# Antibody substitutions at the surface of a DUF4399 domain-containing protein

The target is a DUF4399 domain-containing protein from the Bacteroidota/Chlorobiota group: MKFVLPLLAAISLFSAACRQEASSPETPAAADTVRVYFITPVDGDTVRSPVTIQMGVEGVRLAPAGTMEEGTGHLHILIDTDFIAPGQVIPNDSLHRHYGTGAAEATLELPAGPHTLRLQLADGAHIALEGDAYRDEIQIVVVK

The starting antibody Fv, numbered sequentially along each chain: VH: EVQLQQSGPVLVKPGASVKISCKASGYTFTFYEMHWVRQSNGKSLEWIGRITTDSGKTSYKHNFKDKASLTVDKSSSTAYMELHSLTSEDSAVYYCARSPFFYWGQGTTLTVSS VL: QAVVTQESALTTSPGETVTLTCRSSTGAITDFEDVNWVQEKPDHLFTGLIAGAGYRAPGVPARFSGSLIGDKAALTITGAQTEDEAIYFCALDYNFLWVFGGGTKLTVL

Predicted starting complex, target first:
């Protein structure tokens, strides 16, 4: 599966400006990489509630729910619960938070203590996509 | 210029079925789900259901699952809603709307009169 | 069965800021992503305005914004204009089943 999406590579750079890889013509083969991930918080972070979450995507384009164009999807955050099996609907409820506008930021009210947050991309019909590229997991500790 | 053009007004007797069409233009039909909504005299809107226009998969509000049947014809970029076993309580204006409710058809007035 | 409640009518004047609210019978609205706003103008001219907090339909002016205020969703029109006279509906998502509010008639005088 080949995705041509306007995504930033996961390369970390130190400049204050938005970093760019060497021009795309020099590395065209990397355009097929799909990845969804938590930007902040990172695994092991201690945070306060409400928790501000920033998420990244590469190789896919975030689009509103109901958009069925290939190479698009939207994000769910799963709170203290396992990933939904591929091919199944990811619910929209208190443990399966839905970002159906194609949002890449979220704010969660979480009780103090440890939490496992899981990120899962769904298609426009909310169907969980298959593969580890479409999901991520972090553990955090929430303090008051 | 997204446009959703619905079929004209319908007057029927109780017990009938009707089929309302929604022809889409100005975009790729199979890229967006289609929703159906009705507006009754009290100006309230009721969501009826949706159809994934590529697969034909449907979801319905519970109270409409035996009332409405949603289909599509991809070759004509047209969504359909068939309404069954009509009563005077089904008299309303019926709308198609493209996900996420940004573009709406002009409405189809259904009158069920004994 | 969830009920979504809106003010039945509000009056404002050109240049004023007005806020329309949307309340769920099932509890506080805590997630912007579960909220859509739709405008109805005469005769039966429906257009979407906003999905979530900031996903505007194409062509919707920046004076329209969505937010959460207390336990409700809100649509704010900053600097209302006479063409904003319309009926405004919110729709709330209950696990992919939508419920519309009763609509707010906004008069701009």
């Amino acid at each position: 599966m080949k995705f041509v999406l306007p995504l930033l590579a996961a390369i970390s750079l130190f400049s204050a400006a938005c970093r760019q890889e060497a021009s795309s013509p020099e590395t065209p083969a990397a355009a097929d990489t799909v990845r969804v991930y938590f930007i902040t918080p990172v695994d092991g972070d201690t945070v306060r509630s409400p928790v501000t979450i920033q998420m990244g995507v590469e190789g896919v384009r975030l689009a509103p729910a109901g958009t069925m164009e290939e190479g698009t999807g939207h994000l769910h955050i799963l709170i203290d619960t396992d990933f939904i099996a591929p091919g199944q609907v990811i619910p929209n409820d208190s443990l399966h938070r839905h970002y159906g506008t194609g949002a890449a930021e979220a704010t969660l009210e979480l009780p103090a203590g440890p939490h496992t947050l899981r990120l899962q991309l769904a298609d426009g019909a909310h169907i969980a996509l298959e593969g580890d590229a479409y999901r991520d997991e972090i553990q955090i500790v929430v303090v008051k | 210029e997204v446009q959703l053009q619905q079929s004209g007004p319908v007057l029927v007797k109780p017990g009938a079925s009707v089929k309302i069409s929604c022809k889409a233009s100005g975009y790729t039909f199979t890229f967006y789900e289609m929703h159906w909504v009705r507006q009754s005299n009290g100006k309230s809107l009721e969501w009826i259901g949706r159809i994934t226009t590529d697969s034909g998969k449907t979801s319905y509000k519970h109270n409409f699952k035996d009332k409405a049947s949603l289909t599509v014809d991809k070759s004509s970029s047209t969504a359909y809603m068939e309404l069954h076993s009509l009563t005077s309580e089904d008299s309303a204006v019926y709308y198609c709307a493209r996900s996420p409710f940004f573009y709406w058809g002009q409405g189809t007035t259904l009158t069920v009169s004994s | 069965q969830a009920v979504v409640t809106q003010e039945s009518a509000l009056t404002t004047s050109p240049g004023e800021t007005v806020t329309l609210t949307c309340r769920s019978s099932t509890g506080a609205i805590t997630d912007f992503e579960d909220v859509n706003w739709v405008q109805e103008k005469p005769d039966h001219l429906f257009t979407g305005l906003i999905a979530g907090a900031g996903y505007r339909a194409p062509g919707v002016p920046a004076r329209f914004s969505g937010s959460l205020i207390g336990d409700k969703a809100a649509l704010t029109i900053t600097g209302a204009q006479t063409e904003d006279e319309a009926i405004y509906f919110c729709a709330l998502d209950y696990n992919f089943l939508w419920v519309f509010g009763g609509g707010t008639k906004l008069t701009v005088l």

All structures and binding changes described here are computed predictions, not experimental observations.

## Heavy CDR1 and the CDR3 loops

The first mutant, heavy Thr30Leu, is predicted to be severely damaging. Heavy Thr30, in CDR1, only grazes target Met68, and with leucine there the antibody has no reliable modelled placement. So faint a contact does not explain so large an effect. The starting design remains the parent, the best design so far, on which each new mutant is built.

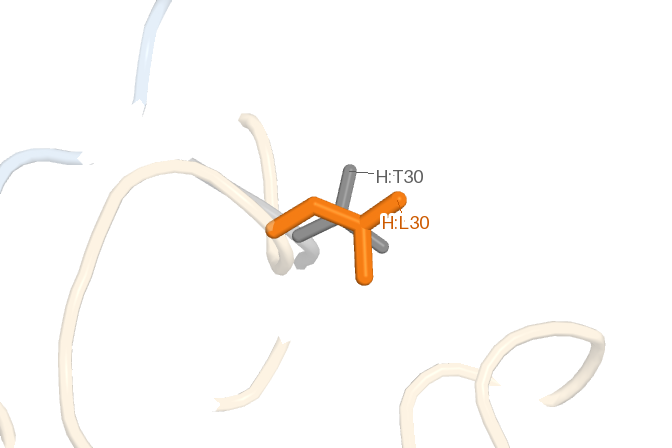
Heavy Thr30Leu is laid onto the parent's pose, old side chain gray and new orange, with no target residue (otherwise blue) near enough to draw. In every panel, a dashed line is a polar contact in that particular model; the text follows the consensus of the predictions, so the two can differ.

Heavy Ser99Ala with light Phe96Tyr is predicted to boost binding. In heavy CDR3, alanine gives up serine's hydrogen bond to the backbone of target Ala65 and rests against target Gly66. In light CDR3, tyrosine keeps the ring's contacts with target Val89, Pro91, Asn92, His98 and His126, and, having a hydroxyl, adds a hydrogen bond to the backbone of target Ile90. Either substitution could account for the gain, and both pass into the new parent.

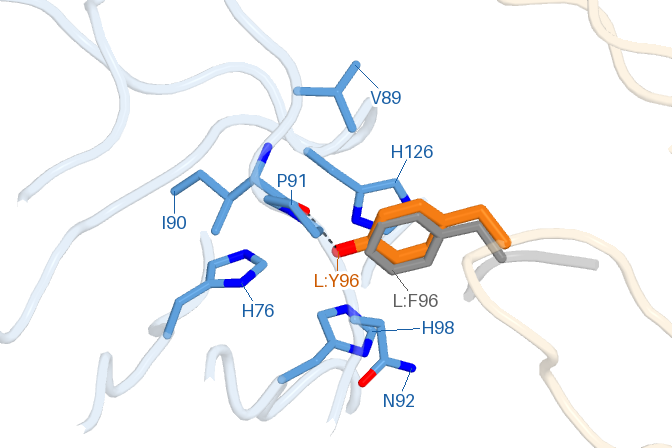
Light Phe96Tyr is shown with target Val89, Ile90, Pro91, Asn92, His98 and His126.

Combining heavy Phe31Val/Glu33Leu with light Glu33Ile/Tyr96Gly is computed to be strongly unfavorable. No dependable complex emerges, so only the old contacts can guide us. Heavy Phe31 and Glu33 form backbone hydrogen bonds with target Met68 and Gly66, respectively, while light Glu33 bonds to target Gly100 and Thr101. Removing the light Tyr96 ring is a plausible cause, but four simultaneous substitutions leave the blame unassigned.

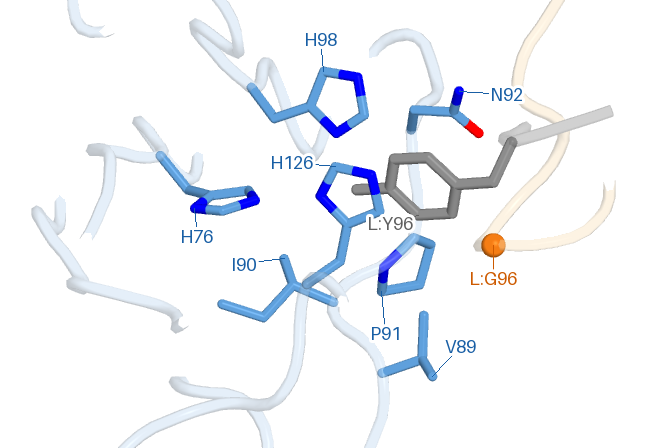
Light Tyr96Gly appears beside target Val89 through Asn92, His98 and His126.

Heavy Thr53Pro/Ala99Ser with light Glu33Asp/Tyr96Phe is predicted to be tolerated, leaving binding about level. Heavy position 53 makes no lasting target contact with either side chain, and heavy Ser99 regains its bond to target Ala65. The shorter light Asp33 lets go of target Tyr99, Gly100 and Thr101, and light Phe96 keeps the ring contacts without the hydrogen bond. This mutant undoes both earlier substitutions at no evident cost, which the contacts do not readily explain. The parent is retained.

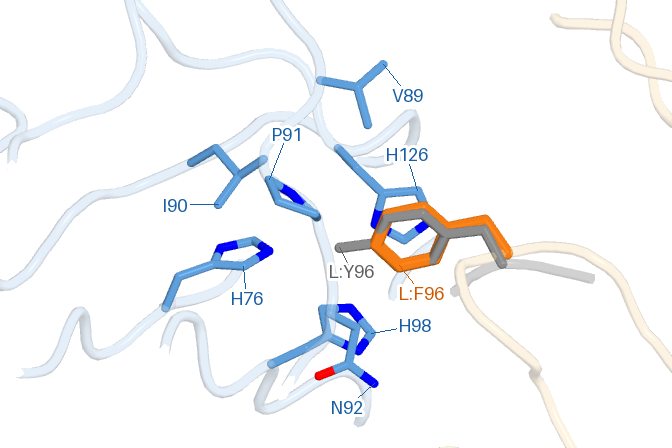
Light Tyr96Phe is drawn with target Val89 through Asn92, His76, His98 and His126.

Heavy Thr52Ala with light Asp34Tyr/Gly52Arg/Tyr96Asn is predicted to diminish binding sharply. In the parent, heavy Thr52 lies against target Met68, light Asp34 hydrogen-bonds to target Asn92, and light Gly52 just reaches target Thr101. The mutant cannot be placed with confidence. Added bulk at light positions 34 and 52 or the missing ring at light 96 could be responsible, and none of the substitutions is kept.

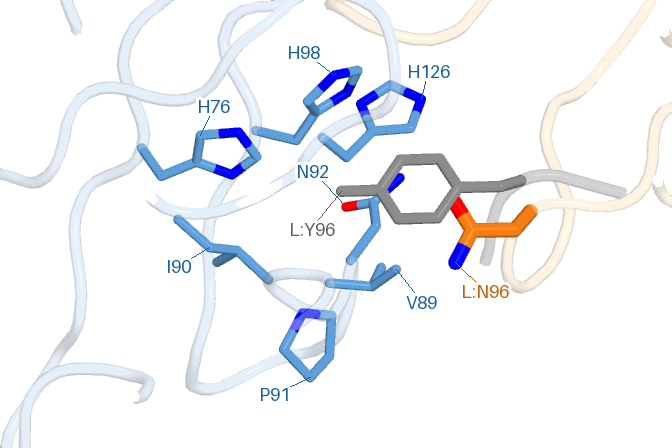
Light Tyr96Asn is overlaid on the parent's pose near target Val89 through Asn92, His98 and His126.

## The CDR1 loops and their neighbors

On its own, heavy Glu33Ile is predicted to be advantageous. The backbone hydrogen bond to target Gly66 survives, as it needs no particular side chain. Whereas glutamate lies only against target Gly66, isoleucine also reaches target Met68 and Ala125. That nonpolar patch probably suits a compact, branched hydrocarbon better than a carboxylate, which is costly to remove from water. Here the credit belongs to one substitution, and heavy Ile33 joins the parent.

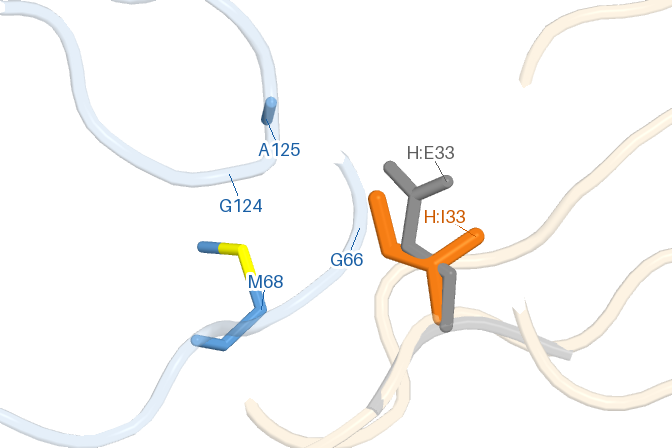
Heavy Glu33Ile is shown with target Gly66, Met68, Gly124 and Ala125.

Light Glu33His/Tyr96Phe is computed to be roughly neutral. Histidine abandons glutamate's hydrogen bonds to target Gly100 and Thr101 and merely brushes target His98, while phenylalanine preserves the aromatic packing. Nearby, light Asp31 trades its salt bridge with target Arg97 for a bond to the backbone of target Thr107. The polar contacts of light CDR1 seem able to rearrange at little cost. The parent does not change.

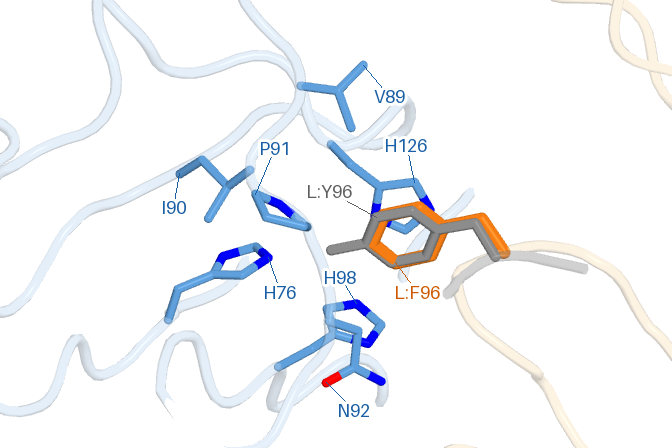
Light Tyr96Phe appears among target Val89 through Asn92, His98 and His126.

The mutant light Phe32Trp/Gly54Asn/Tyr55Val/Asn95His is predicted to boost binding. Light Phe32 has no persistent target contact, but the larger tryptophan spreads across target Asp93, Ser94, Arg97 and Tyr99. In light CDR2, position 54 stays out of contact, and Val55 loses most of tyrosine's packing against target Pro64 and Thr101. Light His95 keeps asparagine's bond to the backbone of target Asn92, and light Asp34 gains one to the backbone of target Gly100.

A broad indole ring suits the flat faces of arginine and tyrosine, making tryptophan a likely contributor, though this mutant does not isolate it. All four substitutions enter the parent.

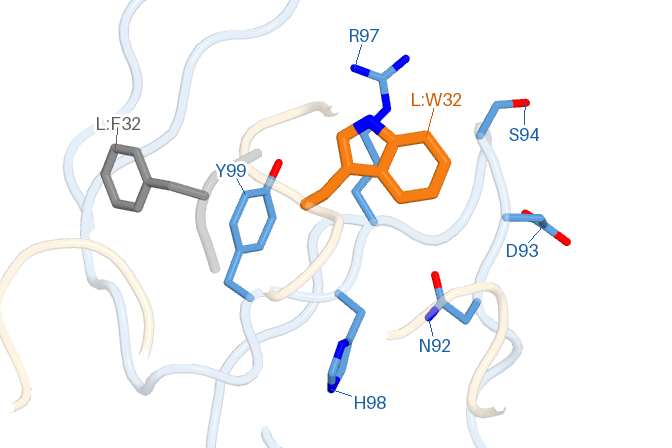
Light Phe32Trp is shown with target Asp93, Ser94, Arg97 and Tyr99, the old binder laid onto the new pose.

## The CDR3 loops and adjoining CDR1 positions

Light Tyr96Gly alone is predicted to be highly damaging. Tyrosine touches five target side chains and bonds to the backbone of target Ile90, whereas glycine scarcely reaches target His126. The antibody shifts, and even heavy Tyr32 and Pro100 lose their respective contacts with target Thr67 and Pro64. This suggests that the ring helps position both chains, and it stays in the parent.

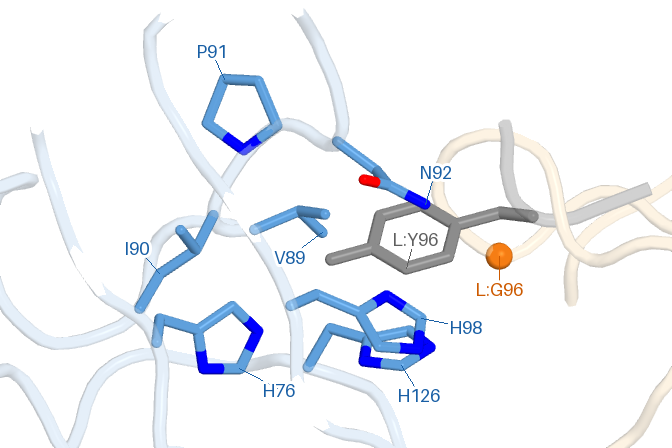
Light Tyr96Gly is drawn with target Val89 through Asn92, His98 and His126.

Heavy Ile33Phe/Ala99Leu is computed to be very unfavorable. Phenylalanine retains isoleucine's contacts and adds target Gly124, but leucine loses alanine's fit against target Gly66 and only skims target Ala65. Heavy Thr52 also parts from target Met68. Both substituted positions face target Gly66 in the parent, so enlarging them together may crowd that spot. The smaller pair is retained.

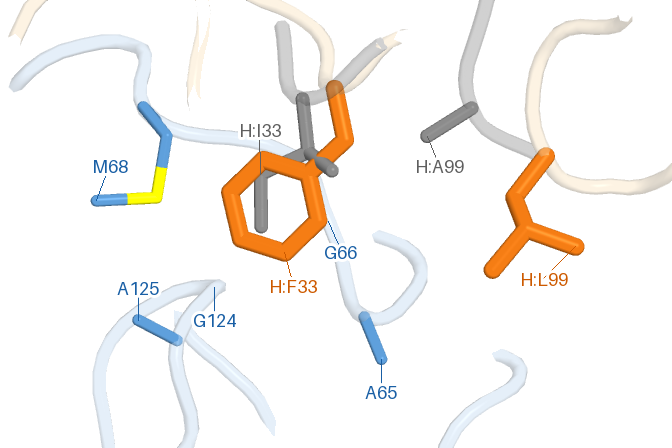
Heavy Ile33Phe/Ala99Leu appears with target Ala65, Gly66, Met68, Gly124 and Ala125.

Light Asp34Phe is predicted to diminish binding greatly. Aspartate sits against target Gly100 and Thr101 and hydrogen-bonds to the glycine's backbone. Phenylalanine finds no stable contact, and the antibody moves on the target. A bulky ring with no hydrogen-bonding group apparently fits poorly so near the target's main chain, and the parent keeps aspartate.

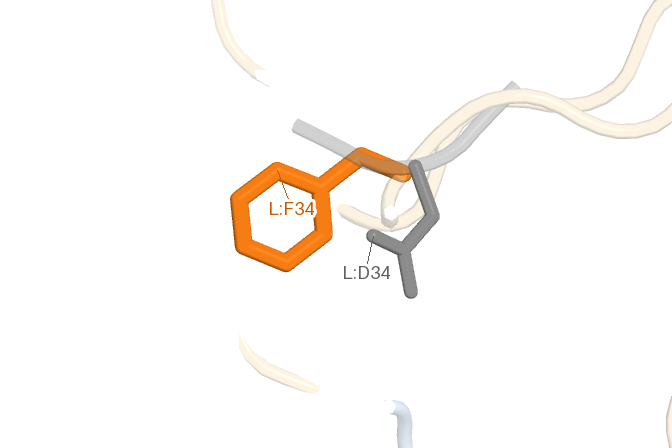
Light Asp34Phe is shown with the old binder laid onto the new pose and no target residue close enough to draw.

Light Trp32Phe/Asn54Gly/His95Asn/Tyr96Phe is computed to be unfavorable, though less drastically. Light Phe32 loses tryptophan's whole patch around target Arg97, and light Phe96 loses the bond to target Ile90. Light position 54 still makes no steady contact, and light Asn95 still bonds to target Asn92. Because light Phe96 appears in two tolerated mutants, losing tryptophan is the likelier cause. The parent stands.

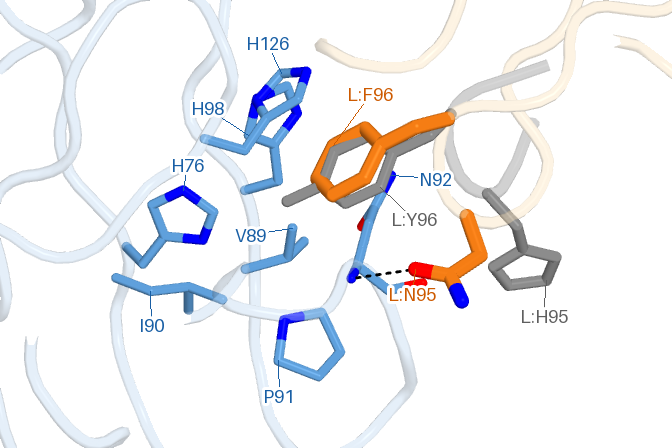
Light His95Asn/Tyr96Phe is drawn beside target Val89 through Asn92, His98 and His126.

The single substitution light Tyr96Glu is predicted to be severely damaging. Glutamate forms a hydrogen bond with target His126 but gives up the packing against target Val89, Pro91, Asn92 and His98, along with the bond to target Ile90. One polar link seems a poor exchange for a ring covering this partly nonpolar surface, so tyrosine remains.

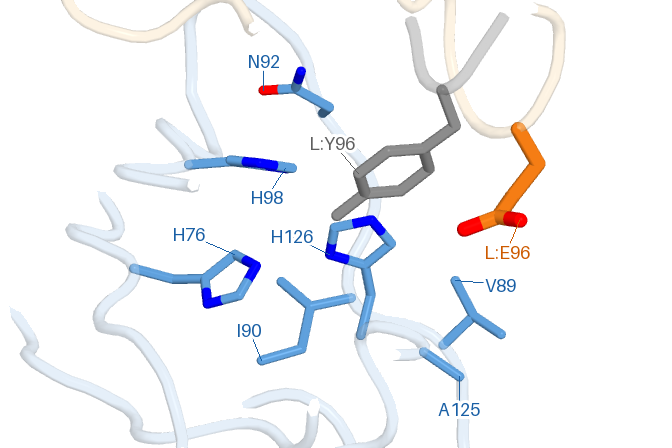
Light Tyr96Glu appears with target Val89, Ile90, Asn92, His98, Ala125 and His126.

Heavy Tyr32Phe/Lys57Phe together with light Asp34Asn/Tyr96Leu is predicted to diminish binding steeply. In the parent, heavy Tyr32 leans on target Thr67, heavy Lys57 has no regular partner, and light Asp34 and Tyr96 bond to the target backbone. The mutant yields no trustworthy placement and is set aside. Leucine may be unable to replace a flat ring despite being hydrophobic, but the other substitutions prevent a firm conclusion.

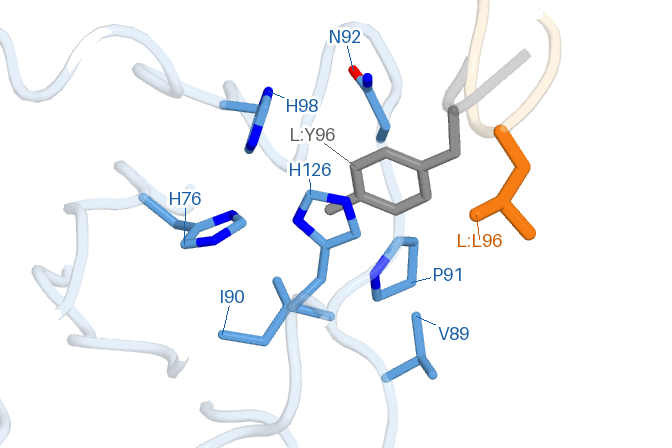
Light Tyr96Leu is laid onto the parent's pose beside target Val89 through Asn92, His98 and His126.

## Around target Asn92, Arg97 and His98

Heavy Ala99Pro/Pro100Phe with light Asp34Tyr/His95Asn is computed to be strongly unfavorable. Heavy Pro99 still meets target Gly66, heavy Phe100 extends from target Pro64 to Gly100 and Thr101, and light Asn95 keeps its backbone bond to target Asn92. Light Tyr34 leaves target Gly100 and bonds instead to target Asn92, Arg97 and His98. Meanwhile, heavy Ile33 loses target Ala125, and light Trp32 loses target Asp93. With so much gained as well as lost, contacts alone do not explain the result, although it again accompanies a ring at light 34. The mutant is not carried forward.

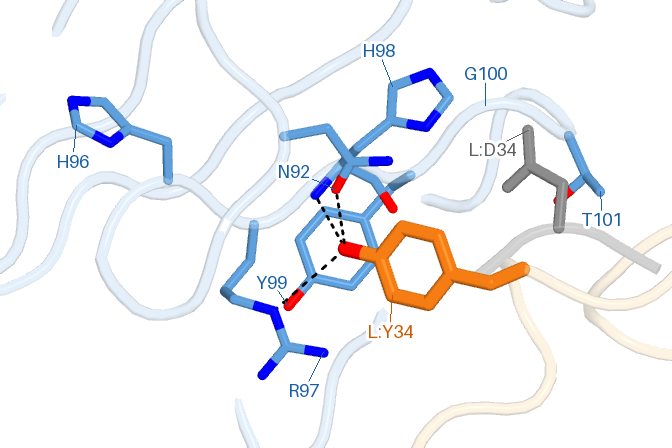
Light Asp34Tyr is shown with target Asn92, Arg97, His98, Gly100 and Thr101.

Pairing heavy Phe31Pro with light Trp32Tyr is predicted to be very damaging. Proline keeps the backbone bond to target Met68 and the contact with target Glu69. Tyrosine covers much of tryptophan's patch, exchanging target Asp93 for His98. Elsewhere, heavy Tyr32 and Pro100 separate from target Thr67 and Pro64. Proline's restricted backbone might distort heavy CDR1, but these modest changes do not clearly account for the large loss. Neither substitution is adopted.

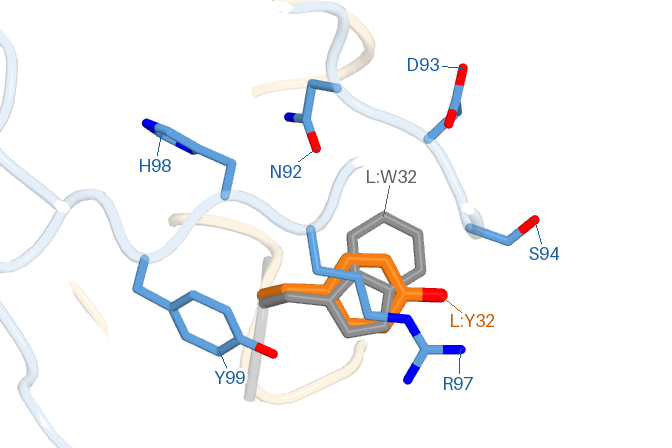
Light Trp32Tyr appears with target Asp93, Ser94, Arg97, His98 and Tyr99.

Light Asp93Ser/Tyr96Asn is predicted to diminish binding greatly. Light position 93 is only marginally in touch with target Asn92 before and after. At light 96, asparagine retains only the contact with target His126, and light Asp31 and Asp34 lose their bonds to the target backbone. The resemblance to the single glycine and glutamate mutants points toward the missing ring, and the parent is unchanged.

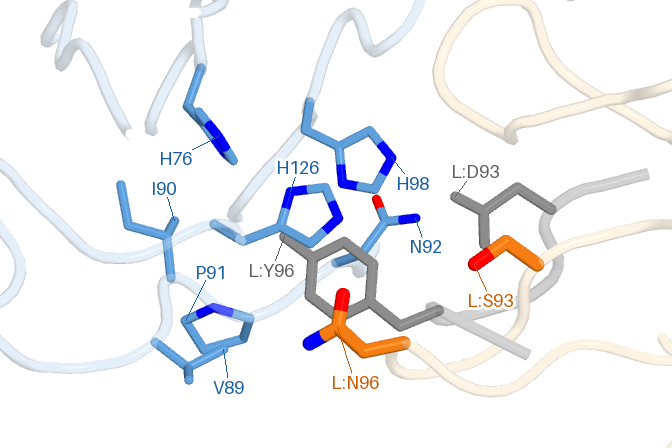
Light Asp93Ser/Tyr96Asn is drawn with target Val89 through Asn92, His98 and His126.

## The interface as a whole

The best design carries heavy Glu33Ile/Ser99Ala and light Phe32Trp/Gly54Asn/Tyr55Val/Asn95His/Phe96Tyr. It is predicted to bind far better than the starting antibody, and its interface is modelled with confidence.

Its sequence is: VH: EVQLQQSGPVLVKPGASVKISCKASGYTFTFYIMHWVRQSNGKSLEWIGRITTDSGKTSYKHNFKDKASLTVDKSSSTAYMELHSLTSEDSAVYYCARAPFFYWGQGTTLTVSS VL: QAVVTQESALTTSPGETVTLTCRSSTGAITDWEDVNWVQEKPDHLFTGLIAGANVRAPGVPARFSGSLIGDKAALTITGAQTEDEAIYFCALDYHYLWVFGGGTKLTVL

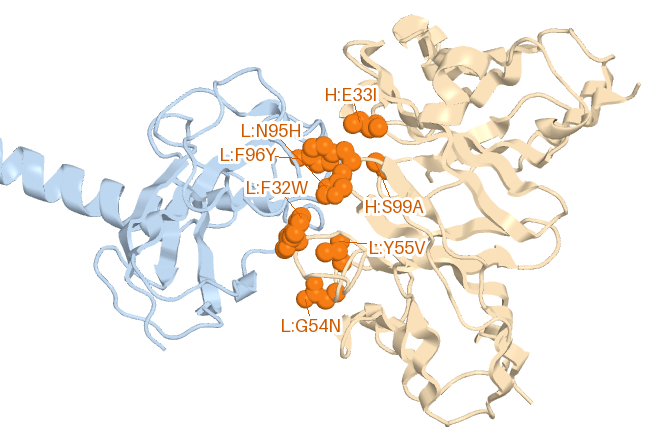
The whole final complex shows the target in pale blue, the binder in pale orange, and side chains that differ from the start as orange spheres.

On the light chain, the predictions favor an aromatic ring at position 96 against target Val89, Pro91, Asn92, His98 and His126. Tyrosine adds a bond to target Ile90, though phenylalanine is tolerated in some combinations. They also favor a small polar aspartate at light 34 beside target Gly100 and, on evidence from combined substitutions, tryptophan at light 32 over target Arg97 and Tyr99. Light 33 appears more forgiving among polar residues.

On the heavy chain, the predictions favor isoleucine at position 33 against target Met68 and Ala125, a small residue at position 99, and intact backbone bonds from CDR1 to target Gly66 and Met68. The clearest things to avoid, each computed to be damaging alone, are glycine or glutamate at light 96, phenylalanine at light 34 and leucine at heavy 30. Combined mutants also argue against other nonaromatic residues at light 96 and against enlarging heavy 33 and 99 together.